# Side-chain chemistry at the interface between a minibinder and a YqcC family protein

A protein surface that mixes helices with loops, and hydrophobic side chains with charged ones, poses a problem of balance. A binder must cover nonpolar groups closely while compensating any polar groups that it strips of water. The site considered here, on a YqcC family protein from Cellvibrionales, is such a surface.

Target sequence: MTDKHIAVANVLIDIEAALRELQLWETQPPPPEALASTQPFALDTLSFTQWLQFLFLPRMQQMVHQQAELPANCQIASLAEEYFRAQAVSGEALIIQLRRIDTLLNG

Starting sequence of the 63-residue helical minibinder: MSEAIRKLFRKLKEEDPEIFDEAVRILRERGGPAAINEALFKDMKLGTKMIEIYFLLKLSRNQ

The two are predicted to dock like this:
């Protein structure tokens, strides 16, 4: 396991902790229809934080465990900034961790 | 659409126009969540870009 994979693994833990701190960590997965939607764009089925919890984190964790090549050129933190601005809720606990993972994946 | 969102779209397209166009095409034809989940398994770079484009579109429509 490389230093980069170890650093990413640690940030994934901190992303979960941030979602829990913000009370955005859900104990039930979205319904299968939301995950399987094939309607064009399907823009109203999952929230940004549901994507993080149910799709991004599990896949990143799998890639870290397999020591697979990690994605590059990520700007997830900027997405989160716009998301929380629209929600009128502070997301700083999460945004800090997303900046960390963007930096690791871009460097 | 806000200027911040517009700048992010522009940056995504400029970084890799082919991945951007492919991501938009798939999202239009195959929908959002299922297509993104499938792409993440096959091509994490494409899947990650699809996530970014998907949520920028969602934010732009909800503003």
């Amino acid at each position: 396991m490389t230093d980069k994979h170890i650093a990413v693994a640690n940030v994934l833990i901190d992303i979960e902790a941030a979602l829990r701190e913000l009370q955005l960590w859900e104990t039930q997965p979205p319904p299968p229809e939301a995950l399987a939607s094939t309607q064009p764009f399907a823009l109203d089925t999952l929230s940004f934080t549901q994507w993080l919890q149910f799709l991004f984190l599990p896949r990143m964790q799998q890639m870290v465990h397999q020591q697979a090549e990690l994605p590059a050129n990520c700007q997830i933190a900027s997405l989160a900034e716009e998301y929380f601005r629209a929600q009128a809720v502070s997301g700083e606990a999460l945004i800090i961790q997303l900046r960390r993972i963007d930096t690791l994946l871009n460097g | 659409m806000s200027e911040a969102i517009r700048k992010l779209f522009r940056k995504l397209k400029e970084e890799d126009p082919e991945i951007f166009d492919e991501a938009v095409r798939i999202l239009r034809e195959r929908g959002g969540p299922a297509a993104i989940n499938e792409a993440l398994f096959k091509d994490m770079k494409l899947g990650t870009k699809m996530i970014e484009i998907y949520f920028l579109l969602k934010l732009s429509r909800n503003q």

All structures and binding outcomes described here come from computation, and none from measurement. Each round edits the parent sequence, meaning the best design so far, and is judged against it. Edited positions always belong to the binder.

## Round 1: R to K at position 30

This edit exchanges one positive side chain for another in helix 2. The starting design has no reliable placement on the target, so R30 has no assignable contacts. Predicted affinity is essentially unchanged. The variant is no easier to place, and the parent sequence stays.

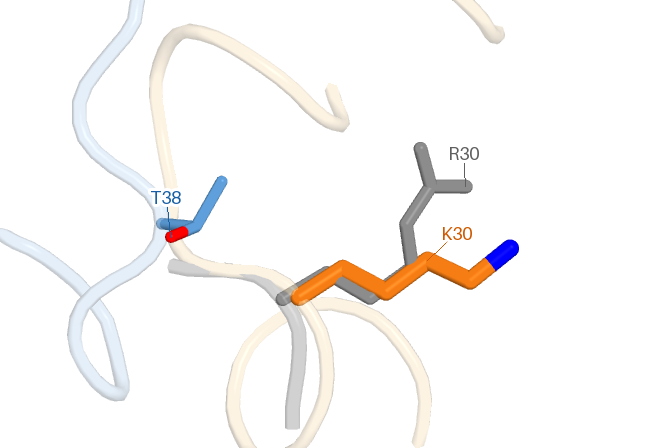
R to K at position 30 near target T38, with the old side chain in gray, the new one in orange and target residues in blue. Dashes in these pictures mark polar contacts in a single prediction; the description keeps to bonds found in a majority of the models.

## Round 2: L to S at position 12

In helix 1, a small hydroxyl side chain replaces hydrophobic L12, whose contacts are likewise unknown. The predicted effect is neutral. S12 only grazes target Q75, probably too lightly to matter, and the edit is not kept.

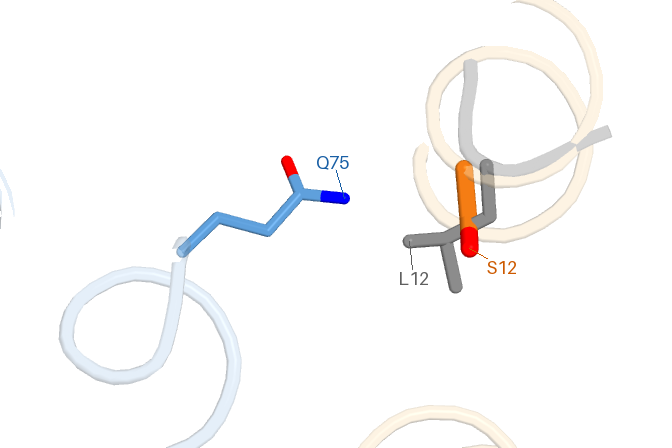
L to S at position 12, beside target Q75.

## Round 3: A to E at position 34

A34 in helix 3, also without assignable partners, gains length and negative charge. The variant is predicted to bind about as well as the parent sequence. Its placement remains unresolved, and it is set aside.

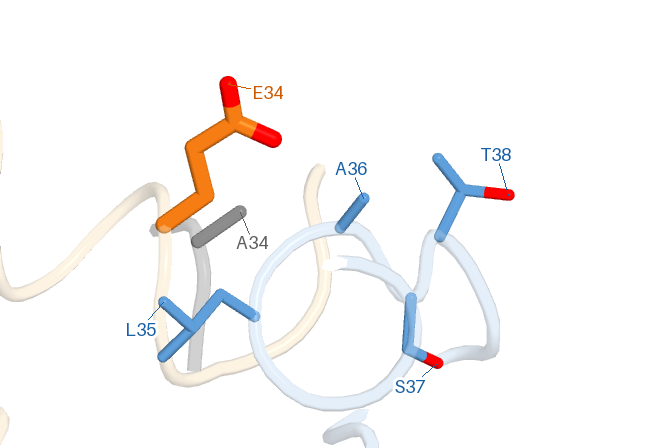
A to E at position 34, with target L35, A36, S37 and T38.

## Round 4: R to E at position 28, I to V at position 36, M to S at position 44

These edits reverse a charge in helix 2, trim a side chain in helix 3 and introduce a hydroxyl in helix 4. None of the old residues has defined contacts. The variant is predicted to bind better and becomes the parent sequence.

The binder now takes a definite position. Its E28 rests against target F41, while S44 touches target P71 and A72 and hydrogen-bonds to the A72 backbone. V36 has no lasting contact. The new interactions may help to anchor the binder, but no single edit can be credited.

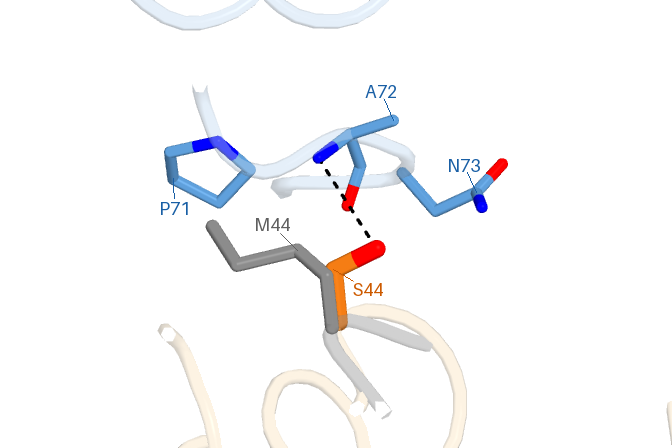
M to S at position 44 near target P71, A72 and N73, with the old binder overlaid on the new pose.

## Round 5: L to N at position 8, G to Y at position 31, R to F at position 61

L8 in helix 1 touches target E82, and R61 in helix 4 touches target L43. G31, in a loop, shares a backbone hydrogen bond with target Q39. With all three replaced, predicted affinity is far lower.

No dependable binding geometry remains, and the edits are dropped. Glycine permits backbone angles that tyrosine disfavors, so loop strain is one possible cause.

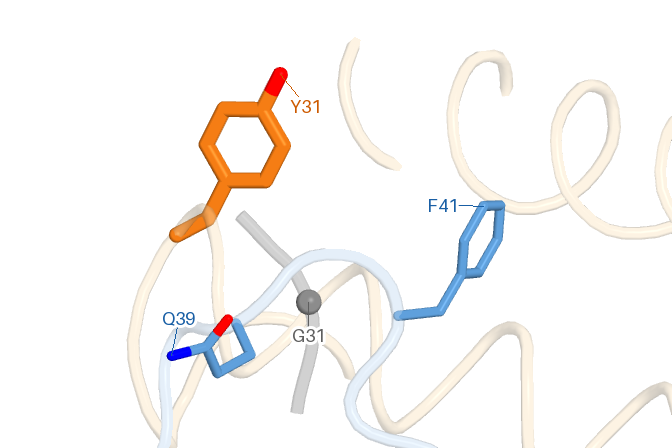
G to Y at position 31 near target Q39 and F41, overlaid on the parent pose.

## Round 6: N to Q at position 37, S to Y at position 44, E to S at position 52

N37 in helix 3 hydrogen-bonds to target W51 and the backbone of target L55. In helix 4, S44 meets target P71 and A72, and E52 lies against target L79. The predicted effect is strongly negative.

The variant cannot be placed reliably and is discarded. The longer amide may misalign hydrogen bonds, tyrosine may crowd the target loop, or serine may fall short of target L79.

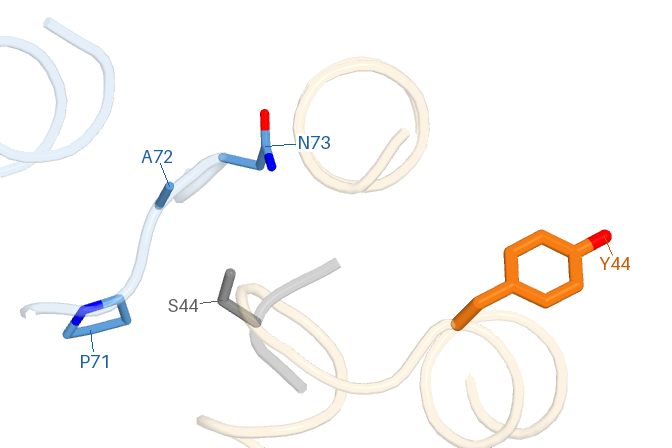
S to Y at position 44 near target P71, A72 and N73, overlaid on the parent pose.

## Round 7: S to N at position 2, F to W at position 41, L to V at position 59

S2, near the N terminus, has no regular partner. Binder F41 in helix 3 covers a largely hydrophobic patch of target F56, R59, M60, M63 and P71, while binder L59 in helix 4 meets target E82 and Y83. The variant is predicted to bind worse.

Its placement becomes uncertain, and it is not retained. The larger indole may fit the patch poorly, although shortening residue 59 could also contribute.

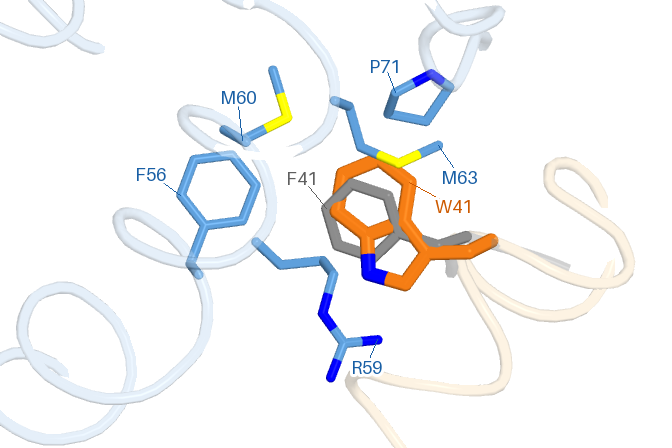
F to W at position 41, with target F56, R59, M60, M63 and P71.

## Round 8: S to M at position 44, T to I at position 48, I to A at position 51

All three edits lie in helix 4. S44 hydrogen-bonds to the target backbone at A72, T48 does so at A72 and N73, and I51 touches target W51. Predicted affinity is far higher, and this variant becomes the parent sequence.

The binder shifts. Its M44 takes over the patch previously covered by binder F41, I48 lies against target F56, P71, C74 and I76, and A51 still meets target W51. Helix 1 rearranges its contacts, reaching target Q75 and S78, while binder N37 loses its hydrogen bond to target W51. Hydrophobic burial plausibly outweighs the lost hydrogen bonds, with alanine allowing a closer approach, but these contributions are not separated.

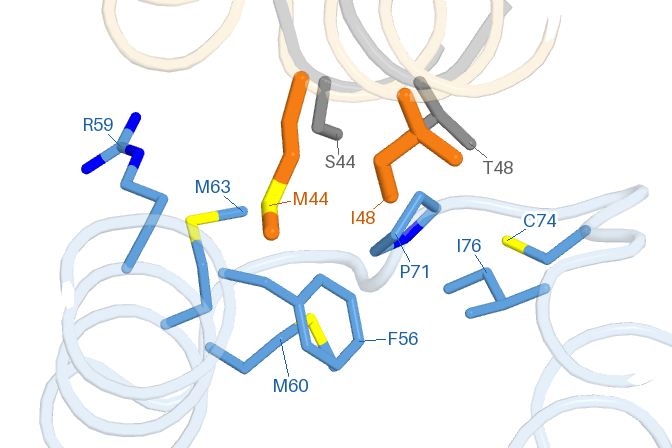
T to I at position 48 and S to M at position 44 near target F56, M63, P71 and I76, with the old binder overlaid on the new pose.

## Round 9: F to W at position 41

Binder F41 now lies against target R59 and hydrogen-bonds to it through its own backbone. Made alone, the change to tryptophan is predicted to be very harmful. No clear pose survives, suggesting that the larger ring lacks room, as it may have in round 7. Phenylalanine stays.

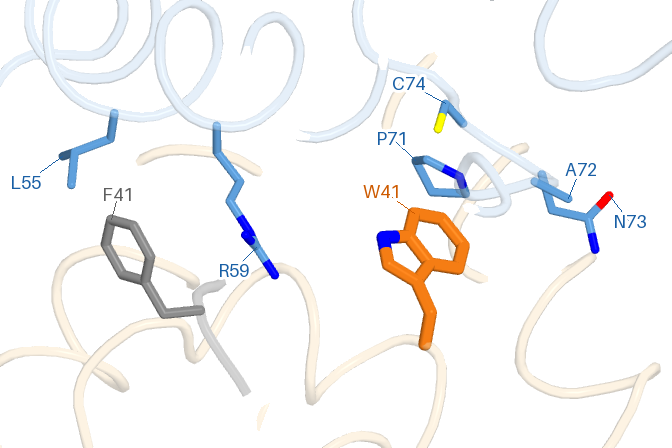
F to W at position 41 near target L55, R59 and P71, overlaid on the parent pose.

## Round 10: R to Y at position 61

R61, at the end of helix 4, touches target F41 and A42. An aromatic replacement is predicted to be harmless, though without benefit. Y61 keeps both partners, so the positive charge appears dispensable. The parent sequence is unchanged.

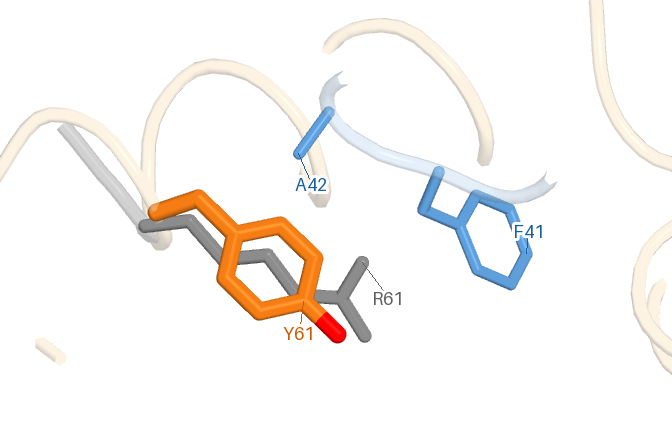
R to Y at position 61, beside target F41 and A42.

## Round 11: A to M at position 34

A34 now sits against target A36 and shares a backbone hydrogen bond with target S37. With methionine there, the design is predicted to bind far worse.

It loses its defined placement, probably because such closely paired backbones leave little room for a long side chain. Glutamate was neutral in round 3, but that design had no settled interface to disrupt. Alanine is retained.

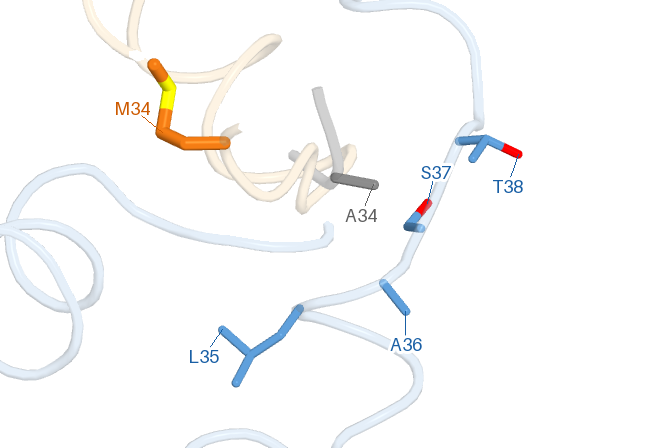
A to M at position 34 near target L35 through T38, overlaid on the parent pose.

## Round 12: A to G at position 4, L to F at position 40, Y to T at position 54

A4 in helix 1 brushes target E82 and R85, L40 in helix 3 contacts target L55 and R59, and Y54 in helix 4 meets target F41. The predicted effect is negative, and the edits are dropped.

G4 still brushes target E82, F40 additionally reaches target W51, and T54 contacts target L43 instead of F41. Binder F41 no longer rests on target R59. Lost aromatic packing or a helix loosened by glycine could outweigh the added contacts.

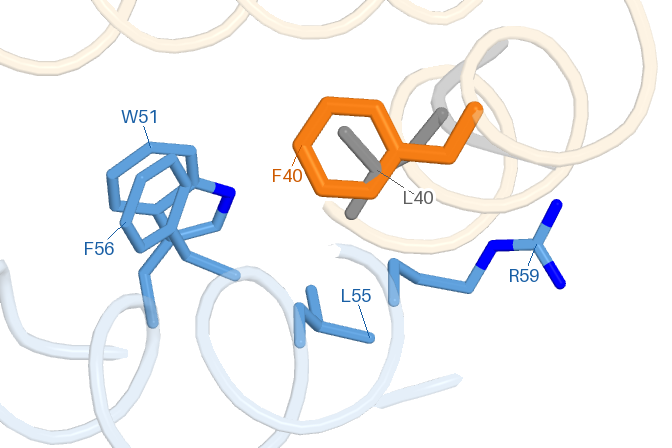
L to F at position 40, with target W51, L55, F56 and R59.

## Round 13: F to Y at position 55

This edit adds a hydroxyl to binder F55, which projects from helix 4 among target S47, F48, W51 and L79. Predicted affinity is much lower.

The binder adopts a different pose, with Y55 touching target P40 and L43 and hydrogen-bonding to the P40 backbone. The original, largely nonpolar pocket probably cannot accommodate a buried hydroxyl. The edit is rejected.

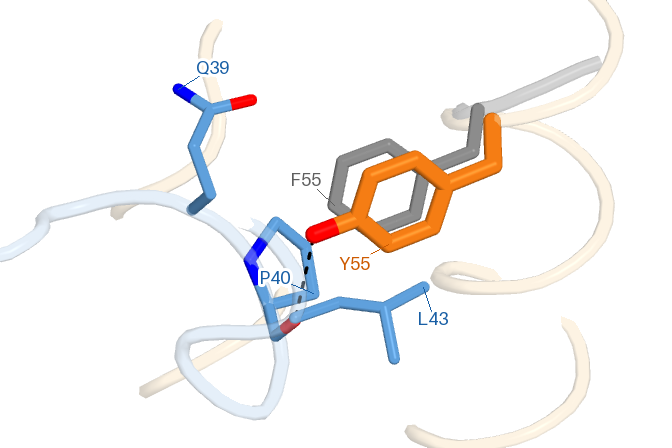
F to Y at position 55 near target Q39, P40 and L43, with the old binder overlaid on the new pose.

## Round 14: M to I at position 44

Flexible M44 spans target F56, R59, M60, M63 and P71. Replacing it with branched isoleucine is predicted to be helpful, and the edit enters the parent sequence.

I44 touches only target M63 and P71, so the contacts do not explain the gain. A more rigid side chain may lose less conformational freedom on binding.

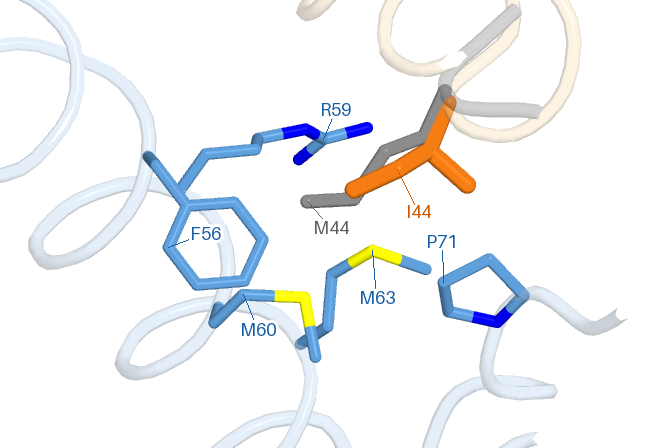
M to I at position 44, with target F56, R59, M60, M63 and P71.

## Round 15: F to L at position 55

Binder F55, now surrounded by target L46, S47, F48, W51 and L79, gives way to a smaller aliphatic residue. The variant is predicted to bind much worse and is discarded.

Leucine no longer reaches target L46 or S47, and binder L40 and F41 lose interactions with target R59. Hydrophobicity alone seems insufficient, as the pocket apparently needs the ring's size and shape.

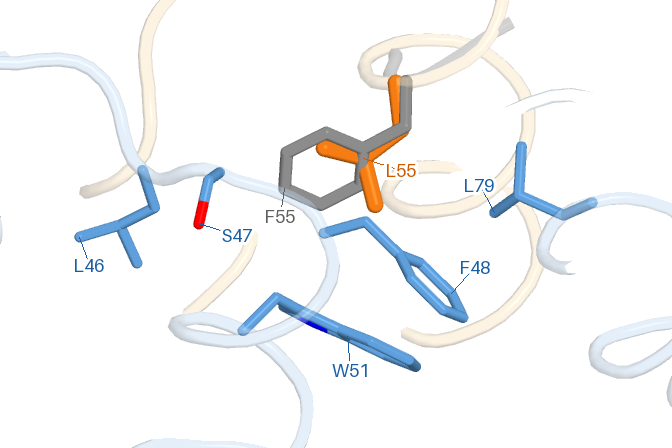
F to L at position 55, among target L46, S47, F48, W51 and L79.

## Round 16: L to I at position 40, I to S at position 44, A to V at position 51

L40 contacts target L55 and R59, I44 contacts target M63 and P71, and A51 meets target W51. Together, the edits are predicted to be very harmful, and none is kept.

I40 moves to target W51 and P71, S44 retains only P71, and V51 stays on W51. Helix 1 loses contacts with target Q75. Serine accompanied a gain in round 4, but in another pose, so any need for a hydrophobic residue here probably depends on the surrounding interface.

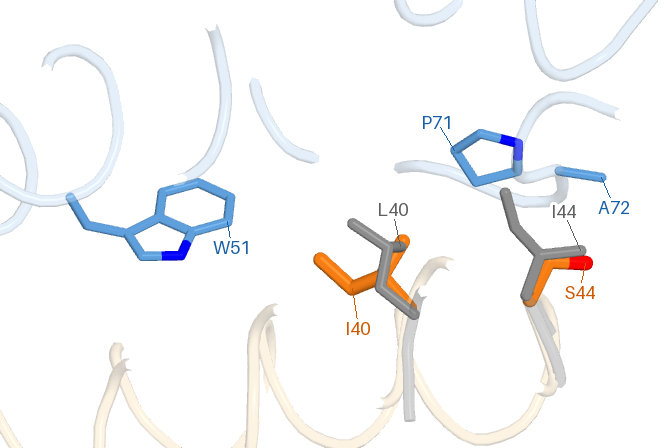
L to I at position 40 and I to S at position 44 near target W51, P71 and A72, with the old binder overlaid on the new pose.

## Round 17: A to R at position 4, R to Q at position 30, K to L at position 58

A4 and R30 skim target E82 and T38, respectively. K58 in helix 4 lies along target F41 and hydrogen-bonds to the backbone of target L46. Predicted affinity hardly changes, and the parent sequence stands.

R4 forms a salt bridge with target E82 but approaches the like charge of target R85. Q30 has no persistent contact, and L58 keeps the packing without the hydrogen bond. Gains and losses may cancel.

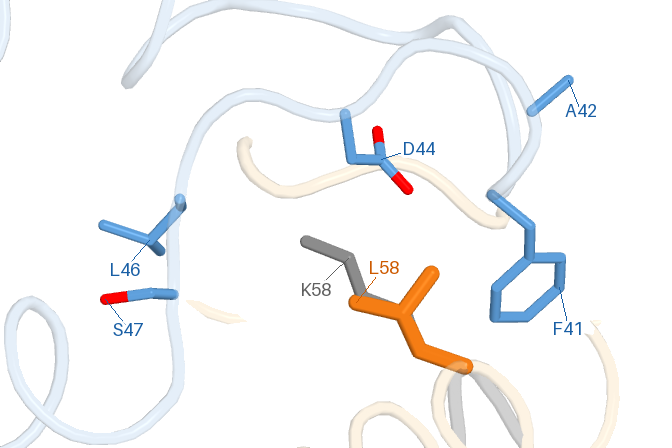
K to L at position 58, with target F41, A42, D44, L46 and S47.

## Round 18: V to I at position 36

V36 in helix 3 makes only glancing contact with target W51. Restoring isoleucine has no appreciable predicted effect. I36 is equally peripheral, which probably explains the tolerance, and valine remains.

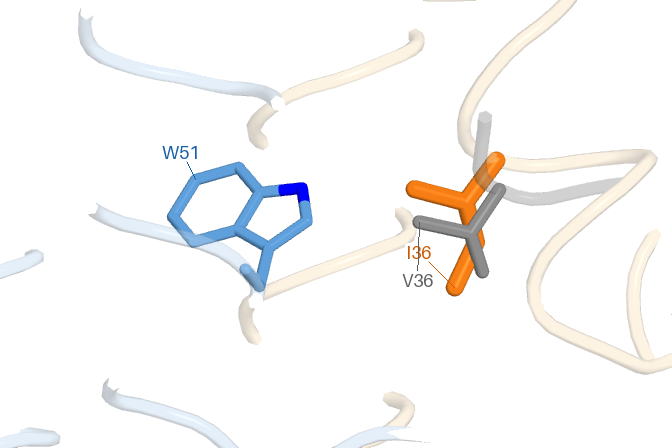
V to I at position 36, beside target W51.

## The resulting design and the target's preferences

The best design overall is that of round 14: MSEAIRKLFRKLKEEDPEIFDEAVRILEERGGPAAVNEALFKDIKLGIKMAEIYFLLKLSRNQ

It carries E28, V36, I44, I48 and A51, and is predicted to bind far better than the starting design, through a confidently modelled interface.

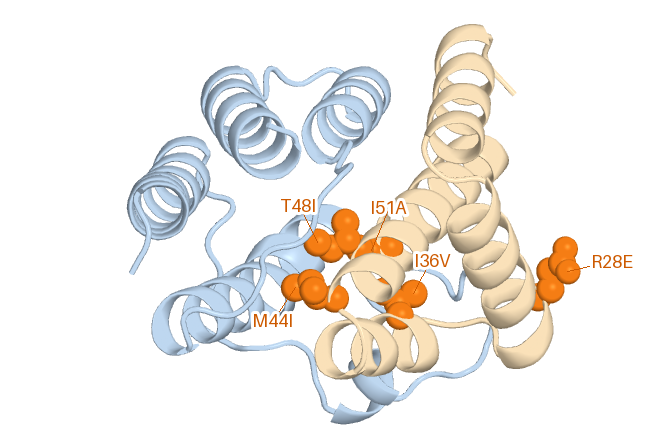
The whole final complex, with the target in pale blue, the binder in pale orange and side chains that differ from the start as orange spheres.

The predictions favor a hydrophobic face on binder helix 4, with phenylalanine at 55 in the pocket around target F48, W51 and L79, and isoleucine at 44 against target M63 and P71. Isoleucine at 48 and a small residue at 51 are also favored, though supported only in combination. Around this core, binder Y54, K58 and R61 contact target F41, binder L40 and F41 engage target R59, and binder N37, K49 and E52 hydrogen-bond to the target backbone.

Binder positions 30, 36 and 61 appear tolerant of the edits tried. The predictions argue against bulk at 34, tryptophan at 41, and either a hydroxyl or a smaller aliphatic side chain at 55.